Designing an antibody Fv against a DUF1659 protein

How can one binder cover an oily helix and also satisfy the charged and polar groups beside it? Nonpolar side chains favor burial, while a carboxylate or hydroxyl taken out of water needs a new partner. This site on a DUF1659 domain-containing protein from Phascolarctobacterium poses both problems.

Target: MKGAENMTVSKNPTSLKLSMDVENGTNSLGAMQTKSTSVGSVRLDAEAAKCLAVTEAIGELMSHAVVNVYVTEKAELDKAE

Starting Fv: VH: QVQLVQSGAEVKKPGSSVKVSCKASGGSFSDKIISWVRQAPGQGLEWMGSILPILQMTNYAQKFQGRVTITADESTSTAYMELSSLRSEDTAVYYCARSDQFHWPHWGQGTLVTVSS VL: DIQMTQSPSSVSASVGDRVTITCRASQGIRDWLNWYQQKPGKAPKLLIYAASNLQSGVPSRFSGSGSGTDFTLTISSLQPEDFATYYCQQSHNGYTFGQGTKVEIK

Here is the predicted structure of the unmutated complex.
Amino acid sequence: MKGAENMTVSKNPTSLKLSMDVENGTNSLGAMQTKSTSVGSVRLDAEAAKCLAVTEAIGELMSHAVVNVYVTEKAELDKAE
Amino acid sequence: QVQLVQSGAEVKKPGSSVKVSCKASGGSFSDKIISWVRQAPGQGLEWMGSILPILQMTNYAQKFQGRVTITADESTSTAYMELSSLRSEDTAVYYCARSDQFHWPHWGQGTLVTVSS
Amino acid sequence: DIQMTQSPSSVSASVGDRVTITCRASQGIRDWLNWYQQKPGKAPKLLIYAASNLQSGVPSRFSGSGSGTDFTLTISSLQPEDFATYYCQQSHNGYTFGQGTKVEIK
């Protein structure tokens, strides 16, 4: 086995983006509506618990109930050694 | 232990402004909401506004919109509240507090601001 | 802003009495309601959060209940150190405090 045969593929995050769904009133039938809101980019070393805490804090500050929190990861696929 | 230490008492003239500081220690700063509340002598608690330092995102009570500016310096873990166009009815003790998921377990010691002619 | 109406404005009671303080929101706030105790010259101290959760280090004689618009703080057996003013606070849309309830011990 040579080093060139070790085909470990690594996933190298290049960006993390936060978004959330917040309550956005009710429709004509009285059902709760949500709105998707971009939060922004976060550090690549951000823990999921921290991201959730910041997103919940934004919801608290904005006077909107947070329904869902999302992290979108963009990652580069490389051959690792 | 989270601690919030505020700047000292101030005496101000009507029409001037005041800037009170709130230095946090123990625990994270940037991802926690810092809120400002005042209490006039013999009166209740009145929320003025809040900041999320990591985004410099603010929410002000409608009564203070246009007169209050809340800022935060992540490098020093310090929040500031500036109230402009001071009037005698702004005489109060001003508190900072740190939110922990919709409630405030941590409070500063309070800063007395006296506005007199 | 959501208005918070607290009652009574004051109560005088003896050690050992059960004391009940109510708080009403001008609109529904789910369970985003906190209770604070404040003694003269001191910062407020958190007692109850999310309507019914007891903050760490707070005696179990304190309890909270309610949801929506009507909330209650109960002191099951009043102690001398409970002489203070009590405030409710909603945290659903900004923050708003009730006007306070002063508890005096006879």

Every structure here, and every gain, loss or tie, is a computational estimate rather than a measurement. H: and L: mark the binder's heavy and light chains, numbered sequentially along each, and unprefixed residues belong to the target. The parent is the best design so far.

1. True or false: H:L52F with H:T58A would cost the binder some predicted binding? H:Leu52 rests on Ala57 and Ile58, while H:Thr58 grazes Leu61. True, the predicted loss is large, and the parent stays. No reliable complex emerges. A phenyl ring may be too bulky against the helix, though either substitution could be responsible.

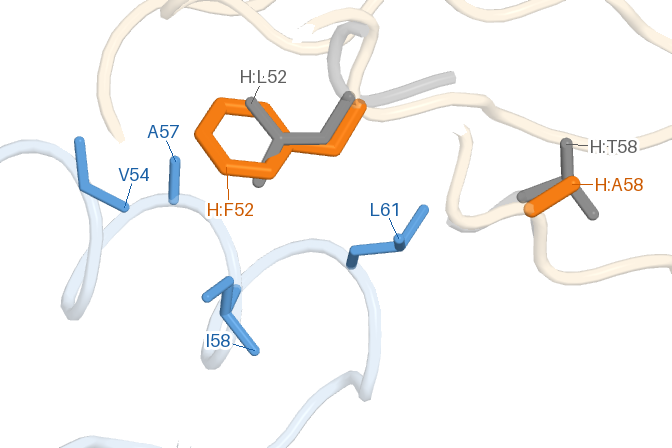
H:L52F and H:T58A near Val54, Ala57, Ile58 and Leu61, with old side chains gray, new ones orange and target residues blue. Throughout, dashed lines are the polar contacts of just the one model drawn; the description keeps to bonds found in a majority of the models.

2. Before ordering H:Q101N with L:N93R, would you expect harm? H:Gln101 brushes Glu56 and Glu60, and L:Asn93 hydrogen-bonds to Ser63. No, the pair is essentially neutral in prediction, and the parent is kept. H:Asn101 still brushes Glu60, and L:Arg93 lies against Ser63 without the hydrogen bond, suggesting that this bond is dispensable.

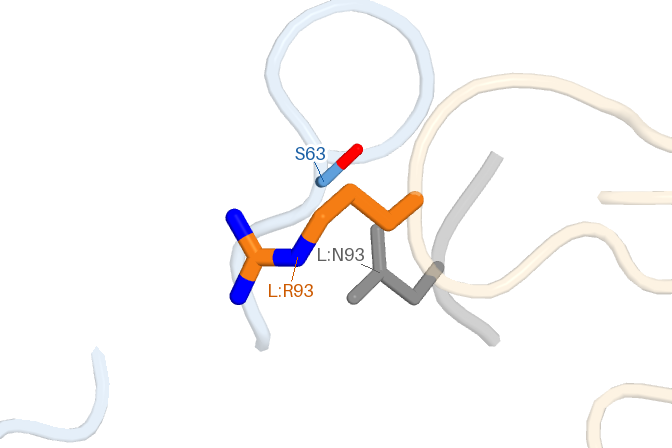
L:N93R beside Ser63.

3. Would a mutant carrying L:R30Y and L:Y95H be predicted to bind less well than the parent? L:Arg30 forms a salt bridge with Glu23, and L:Tyr95 hydrogen-bonds to Glu60. Yes, it is predicted to bind less well and is dropped. Its placement is uncertain, but tyrosine cannot supply arginine's charge, and the shorter histidine may not reach Glu60.

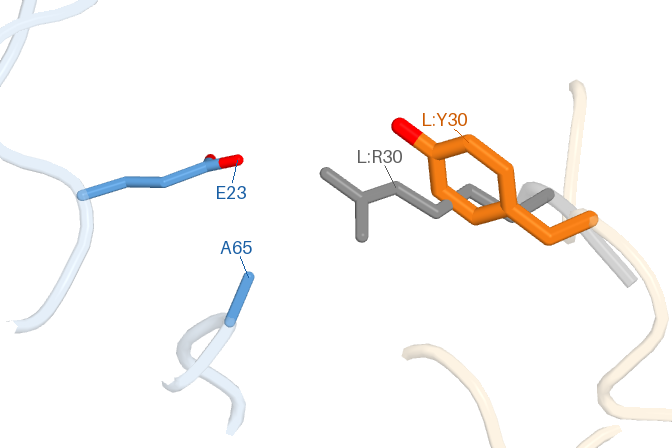
L:R30Y near Glu23 and Ala65.

4. Can you tell whether H:L52V with H:F102R compromises modelled binding? H:Leu52 covers Ala57 and Ile58, while H:Phe102 leans on Glu60 and hydrogen-bonds to it through its own backbone. It doesn't; computed binding strengthens, making this the parent. H:Val52 additionally reaches Leu61, and H:Asp31 settles against Val54. H:Arg102 keeps the Glu60 contacts and adds a hydrogen bond to the His64 backbone. A cationic donor plausibly suits this acidic spot, although the substitutions share the credit.

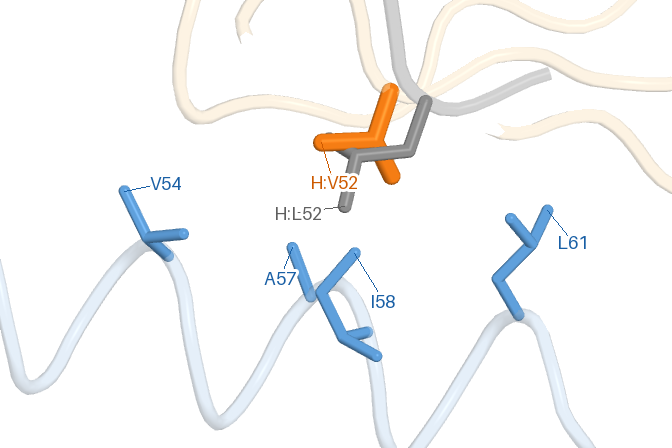
H:L52V among Val54, Ala57, Ile58 and Leu61.

5. Is it true that H:V52L, H:I54W and L:H92K together would lower computed binding? H:Val52 meets Ala57, Ile58 and Leu61, H:Ile54 meets Val54, and L:His92 skims Ser63. No, predicted binding rises, and all three are carried forward. H:Trp54 spans Val39, Val54 and Ile58, while H:Leu52 gives up Leu61 and L:Lys92 still only skims Ser63. The backbone of L:Gly94 loses its hydrogen bond to Ser63. The indole's wider nonpolar coverage is the likeliest source of the gain.

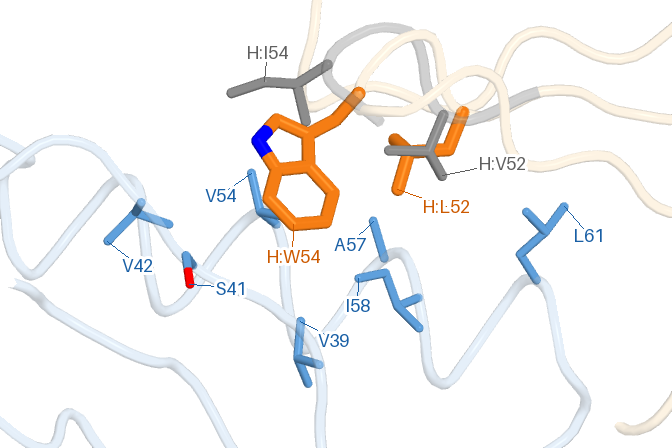
H:V52L and H:I54W near Val39, Val42, Val54, Ala57, Ile58 and Leu61.

6. Before ordering H:L52I with H:R102Y, would you predict a weaker binder? H:Leu52 sits on Ala57 and Ile58, and H:Arg102 engages Glu60 and the His64 backbone. Yes, modelled binding suffers, so the parent stands. H:Ile52 adds Leu61, and H:Trp54 gains Val42, Ala46 and Cys51. However, H:Tyr102 holds Glu60 without the His64 bond, and L:Trp32 leaves Ala65. Extra packing apparently fails to offset these losses, which fits a useful role for arginine.

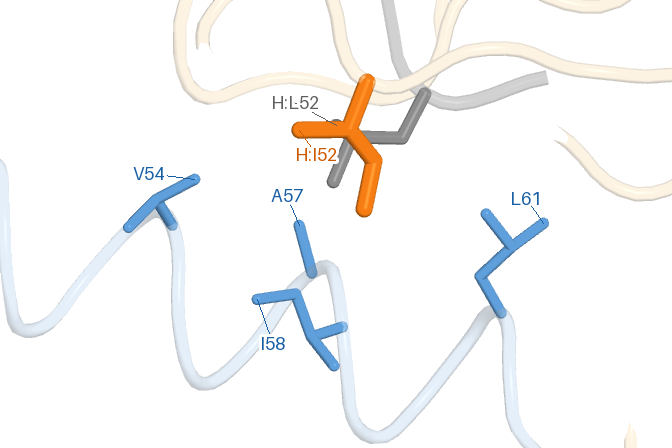
H:L52I among Val54, Ala57, Ile58 and Leu61.

7. Would H:W54S with H:N59Y be expected to bind less well than the parent? H:Trp54 covers Val39, Val54 and Ile58, while H:Asn59 lies against Leu61 and hydrogen-bonds to its backbone. Yes, weaker binding is predicted, and neither is kept. H:Ser54 hardly reaches Val54, and H:Tyr59 touches Leu61 without the bond. Both the uncovered nonpolar patch and the missing polar link probably matter.

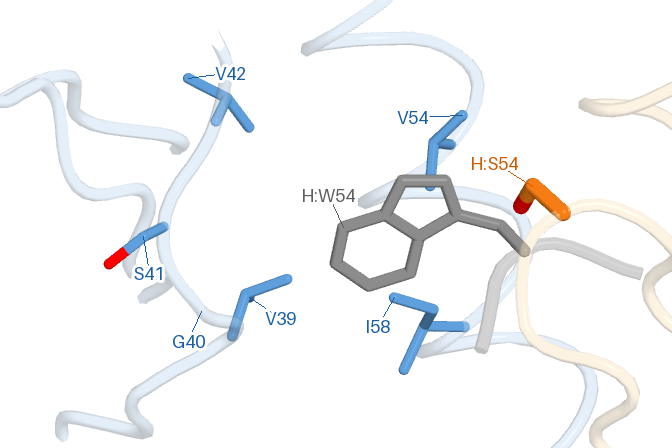
H:W54S near Val39, Val42, Val54 and Ile58.

8. Does H:S99K with L:G94L compromise computed binding? H:Ser99 hydrogen-bonds to Glu60, and L:Gly94 lies at the fringe of Ser63. Yes, severely in the prediction, and the mutant is discarded. No dependable pose is found. Lysine complements glutamate in charge, but both substitutions add bulk where there may be no room.

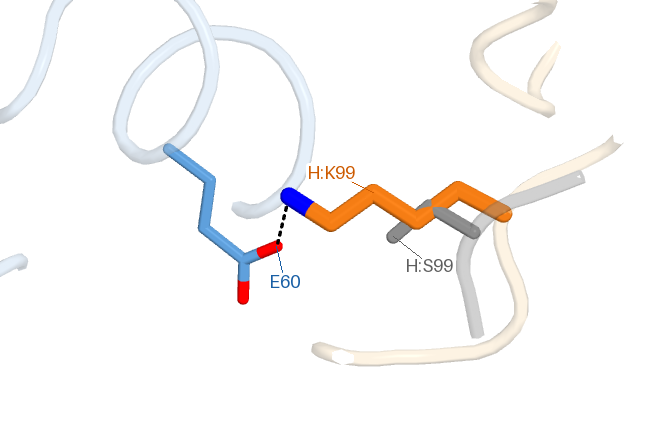
H:S99K beside Glu60.

9. True or false: H:S28T, H:Q101W and L:N93D would together weaken predicted binding? H:Ser28 has no lasting target contact, H:Gln101 brushes Glu56 and Glu60, and L:Asn93 hydrogen-bonds to Ser63. True, computed binding falls, and the parent remains. H:Thr28 stays clear, H:Trp101 rests on Glu56, and L:Asp93 preserves the Ser63 contacts. These contacts do not explain the decline, though added negative charge near an acidic surface could contribute.

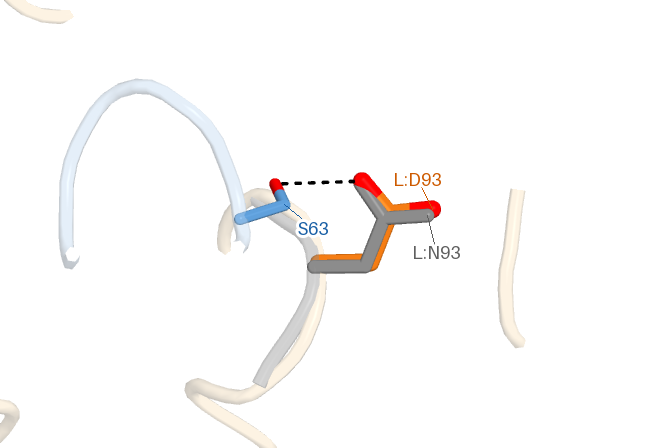
L:N93D beside Ser63.

10. Before ordering H:D31S with H:I33V, should you expect binding to suffer? H:Asp31 lies against Ala53 and Val54, and H:Ile33 against Ala57, Glu60 and Leu61. Yes, the predicted drop is large, and both are rejected. H:Ser31 loses Ala53, H:Val33 loses Glu60, and H:Met57 leaves Met62. H:Trp54 gains Val42, while new hydrogen bonds join H:Arg102 to the Gly59 backbone and the L:Lys92 backbone to Ser63. These apparently cannot replace a close fit along the helix.

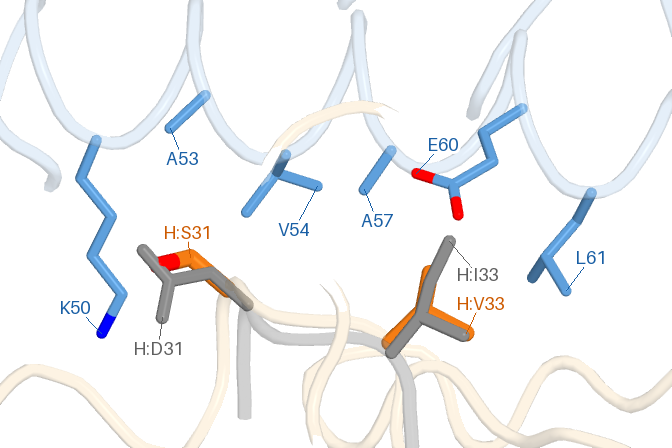
H:D31S and H:I33V along Lys50, Ala53, Val54, Ala57, Glu60 and Leu61.

11. Is H:S50M with H:N59Y predicted to bind less well than the parent? H:Ser50 grazes Leu61, whose backbone hydrogen-bonds to H:Asn59. Yes, far less well by prediction, so nothing is carried forward. The complex cannot be placed with confidence. H:Tyr59 allowed a pose in mutant 7, so crowding by methionine is a reasonable suspicion, though the other residues differ too.

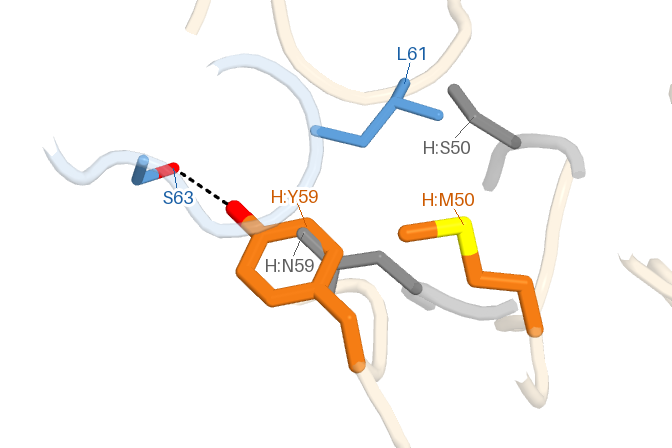
H:S50M and H:N59Y near Leu61 and Ser63.

12. Can you tell whether H:D31L with H:I33Y compromises modelled binding? H:Asp31 touches Ala53 and Val54, and H:Ile33 touches Ala57, Glu60 and Leu61. It does; expected binding falls sharply, and the parent is retained. No trustworthy arrangement emerges. With mutant 10, this suggests that the pair depends on a particular fit, since both shrinking and enlarging it fare badly.

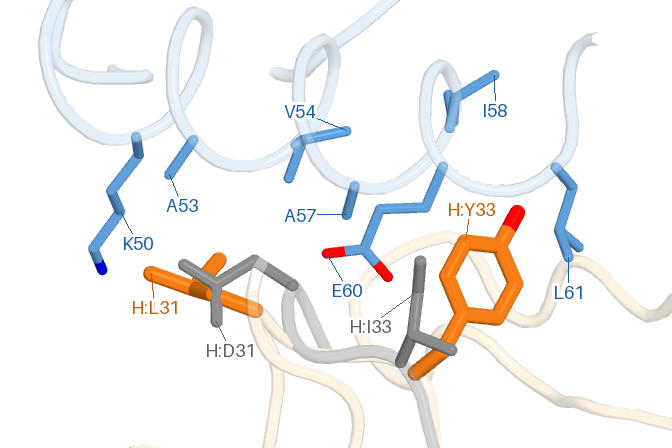
H:D31L and H:I33Y along Ala53, Val54, Ala57, Glu60 and Leu61.

13. Is it true that H:S99G, L:R30K and L:Y95L would cost some predicted binding? H:Ser99 and L:Tyr95 hydrogen-bond to Glu60, which the tyrosine also lies against, and L:Arg30 pairs with Glu23. Yes, the computed loss is large, and the mutant is set aside. Its pose is unresolved. Lysine preserves the positive charge, so removing the hydroxyls that serve Glu60 seems the likelier cause.

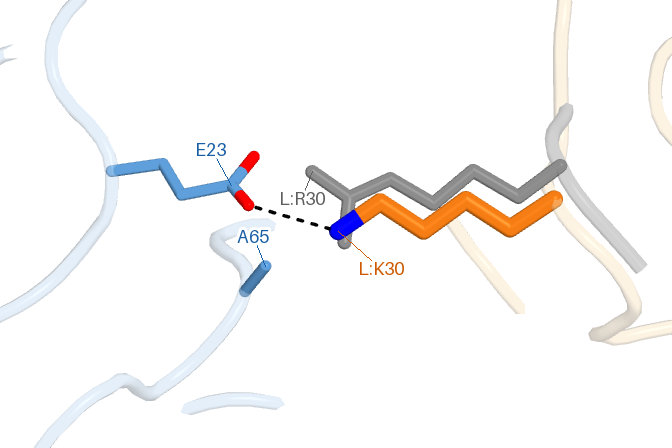
L:R30K near Glu23 and Ala65.

14. If you ordered H:I51H with L:N93G, would you expect a weaker binder? H:Ile51 only skims Leu61, while L:Asn93 touches and hydrogen-bonds to Ser63. Yes, predicted binding suffers greatly, and the parent stays. No convincing complex forms. Mutant 2 tolerated losing that bond, so histidine may instead disturb the heavy chain's own packing, or glycine may loosen the light-chain loop.

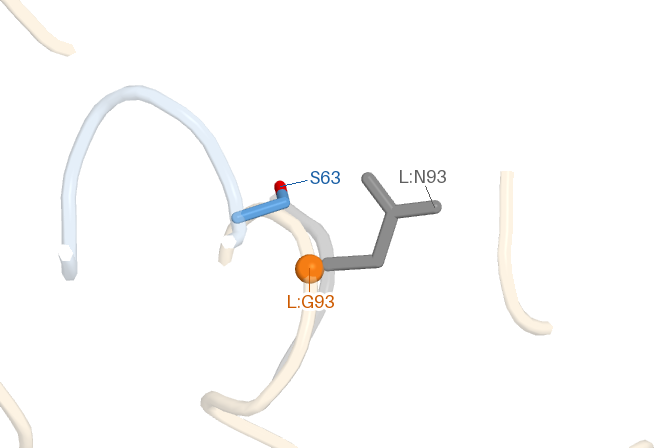
L:N93G beside Ser63, overlaid on the parent's pose.

15. Would H:I33L with H:S50D be expected to bind less well than the parent? H:Ile33 contacts Ala57, Glu60 and Leu61, and H:Ser50 grazes Leu61. Yes, it is modelled as much weaker and is dropped. Its position on the target is uncertain. Leucine branches differently from isoleucine, and aspartate may bury a charge beside nonpolar Leu61; either could spoil the fit.

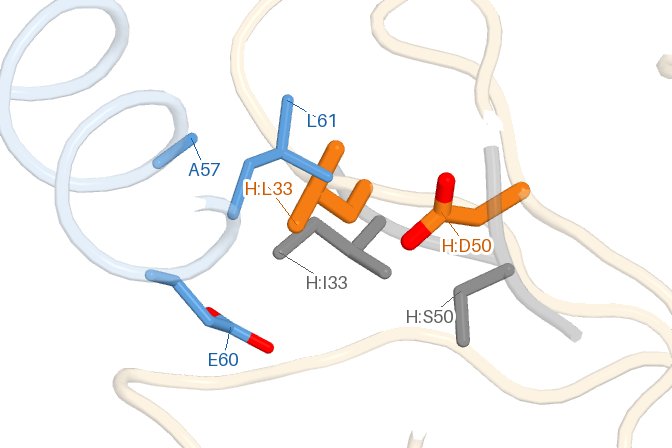
H:I33L and H:S50D near Ala57, Glu60 and Leu61.

16. Does H:L52V with H:N59K compromise computed binding? H:Leu52 rests on Ala57 and Ile58, while H:Asn59 touches Leu61 and hydrogen-bonds to its backbone. It doesn't; predicted binding improves, and both are kept. H:Val52 and H:Lys59 preserve those contacts, and the lysine adds a hydrogen bond to Ser63. H:Trp54 gains Val42, Ala46 and Cys51, though L:Tyr95 no longer lies against Glu60. Mutant 6 gained the same tryptophan contacts yet declined, so lysine's longer reach is an attractive, unproven explanation.

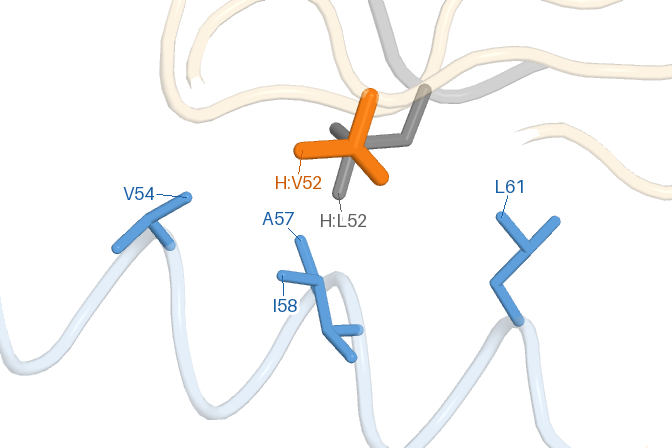
H:L52V among Val54, Ala57, Ile58 and Leu61.

Mutant 16 is the best overall, with a confidently modelled interface and far better predicted binding than the start. It carries H:L52V, H:I54W, H:N59K, H:F102R and L:H92K.

Final Fv: VH: QVQLVQSGAEVKKPGSSVKVSCKASGGSFSDKIISWVRQAPGQGLEWMGSIVPWLQMTKYAQKFQGRVTITADESTSTAYMELSSLRSEDTAVYYCARSDQRHWPHWGQGTLVTVSS VL: DIQMTQSPSSVSASVGDRVTITCRASQGIRDWLNWYQQKPGKAPKLLIYAASNLQSGVPSRFSGSGSGTDFTLTISSLQPEDFATYYCQQSKNGYTFGQGTKVEIK

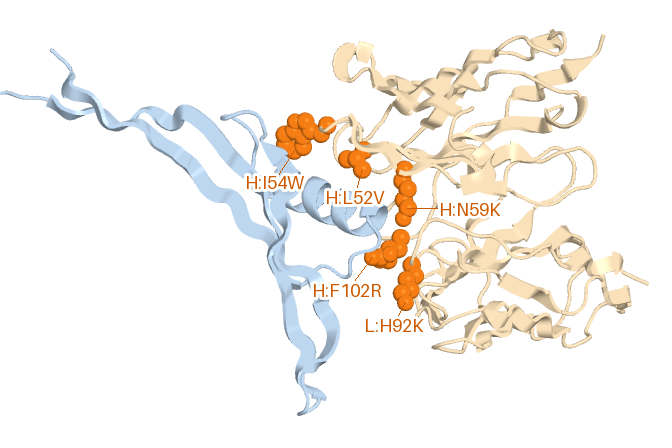
The final complex, with the target pale blue, the binder pale orange and side chains differing from the start as orange spheres.

What does this target want? Along the helix from Val54 to Met62, the predictions favor fitted nonpolar side chains: H:Ile33, valine or leucine at H:52, H:Leu55 and H:Met57, with H:Asp31 alongside. They also favor the broad ring of H:Trp54, which ends up against Val42, Arg43, Ala46, Lys50, Cys51 and Val54.

Around that patch they favor polar partners. Glu60 hydrogen-bonds to the hydroxyls of H:Ser99 and L:Tyr95 and to the backbone of H:Arg102. Long cationic donors suit H:59, reaching Ser63 and the Leu61 backbone, and H:102, reaching the His64 backbone. L:Asn93 and L:Trp32 meet Ser63 and Ala65, while salt bridges join L:Arg30 to Glu23 and framework H:Glu74 to Arg43.

The predictions discourage reshaping H:31 and H:33, enlarging H:Ser50 or H:Ser99, placing aromatics at H:52 or H:59, shrinking H:Trp54 and removing the partners of Glu60. Since every mutant combines substitutions, each preference for a single position remains an inference.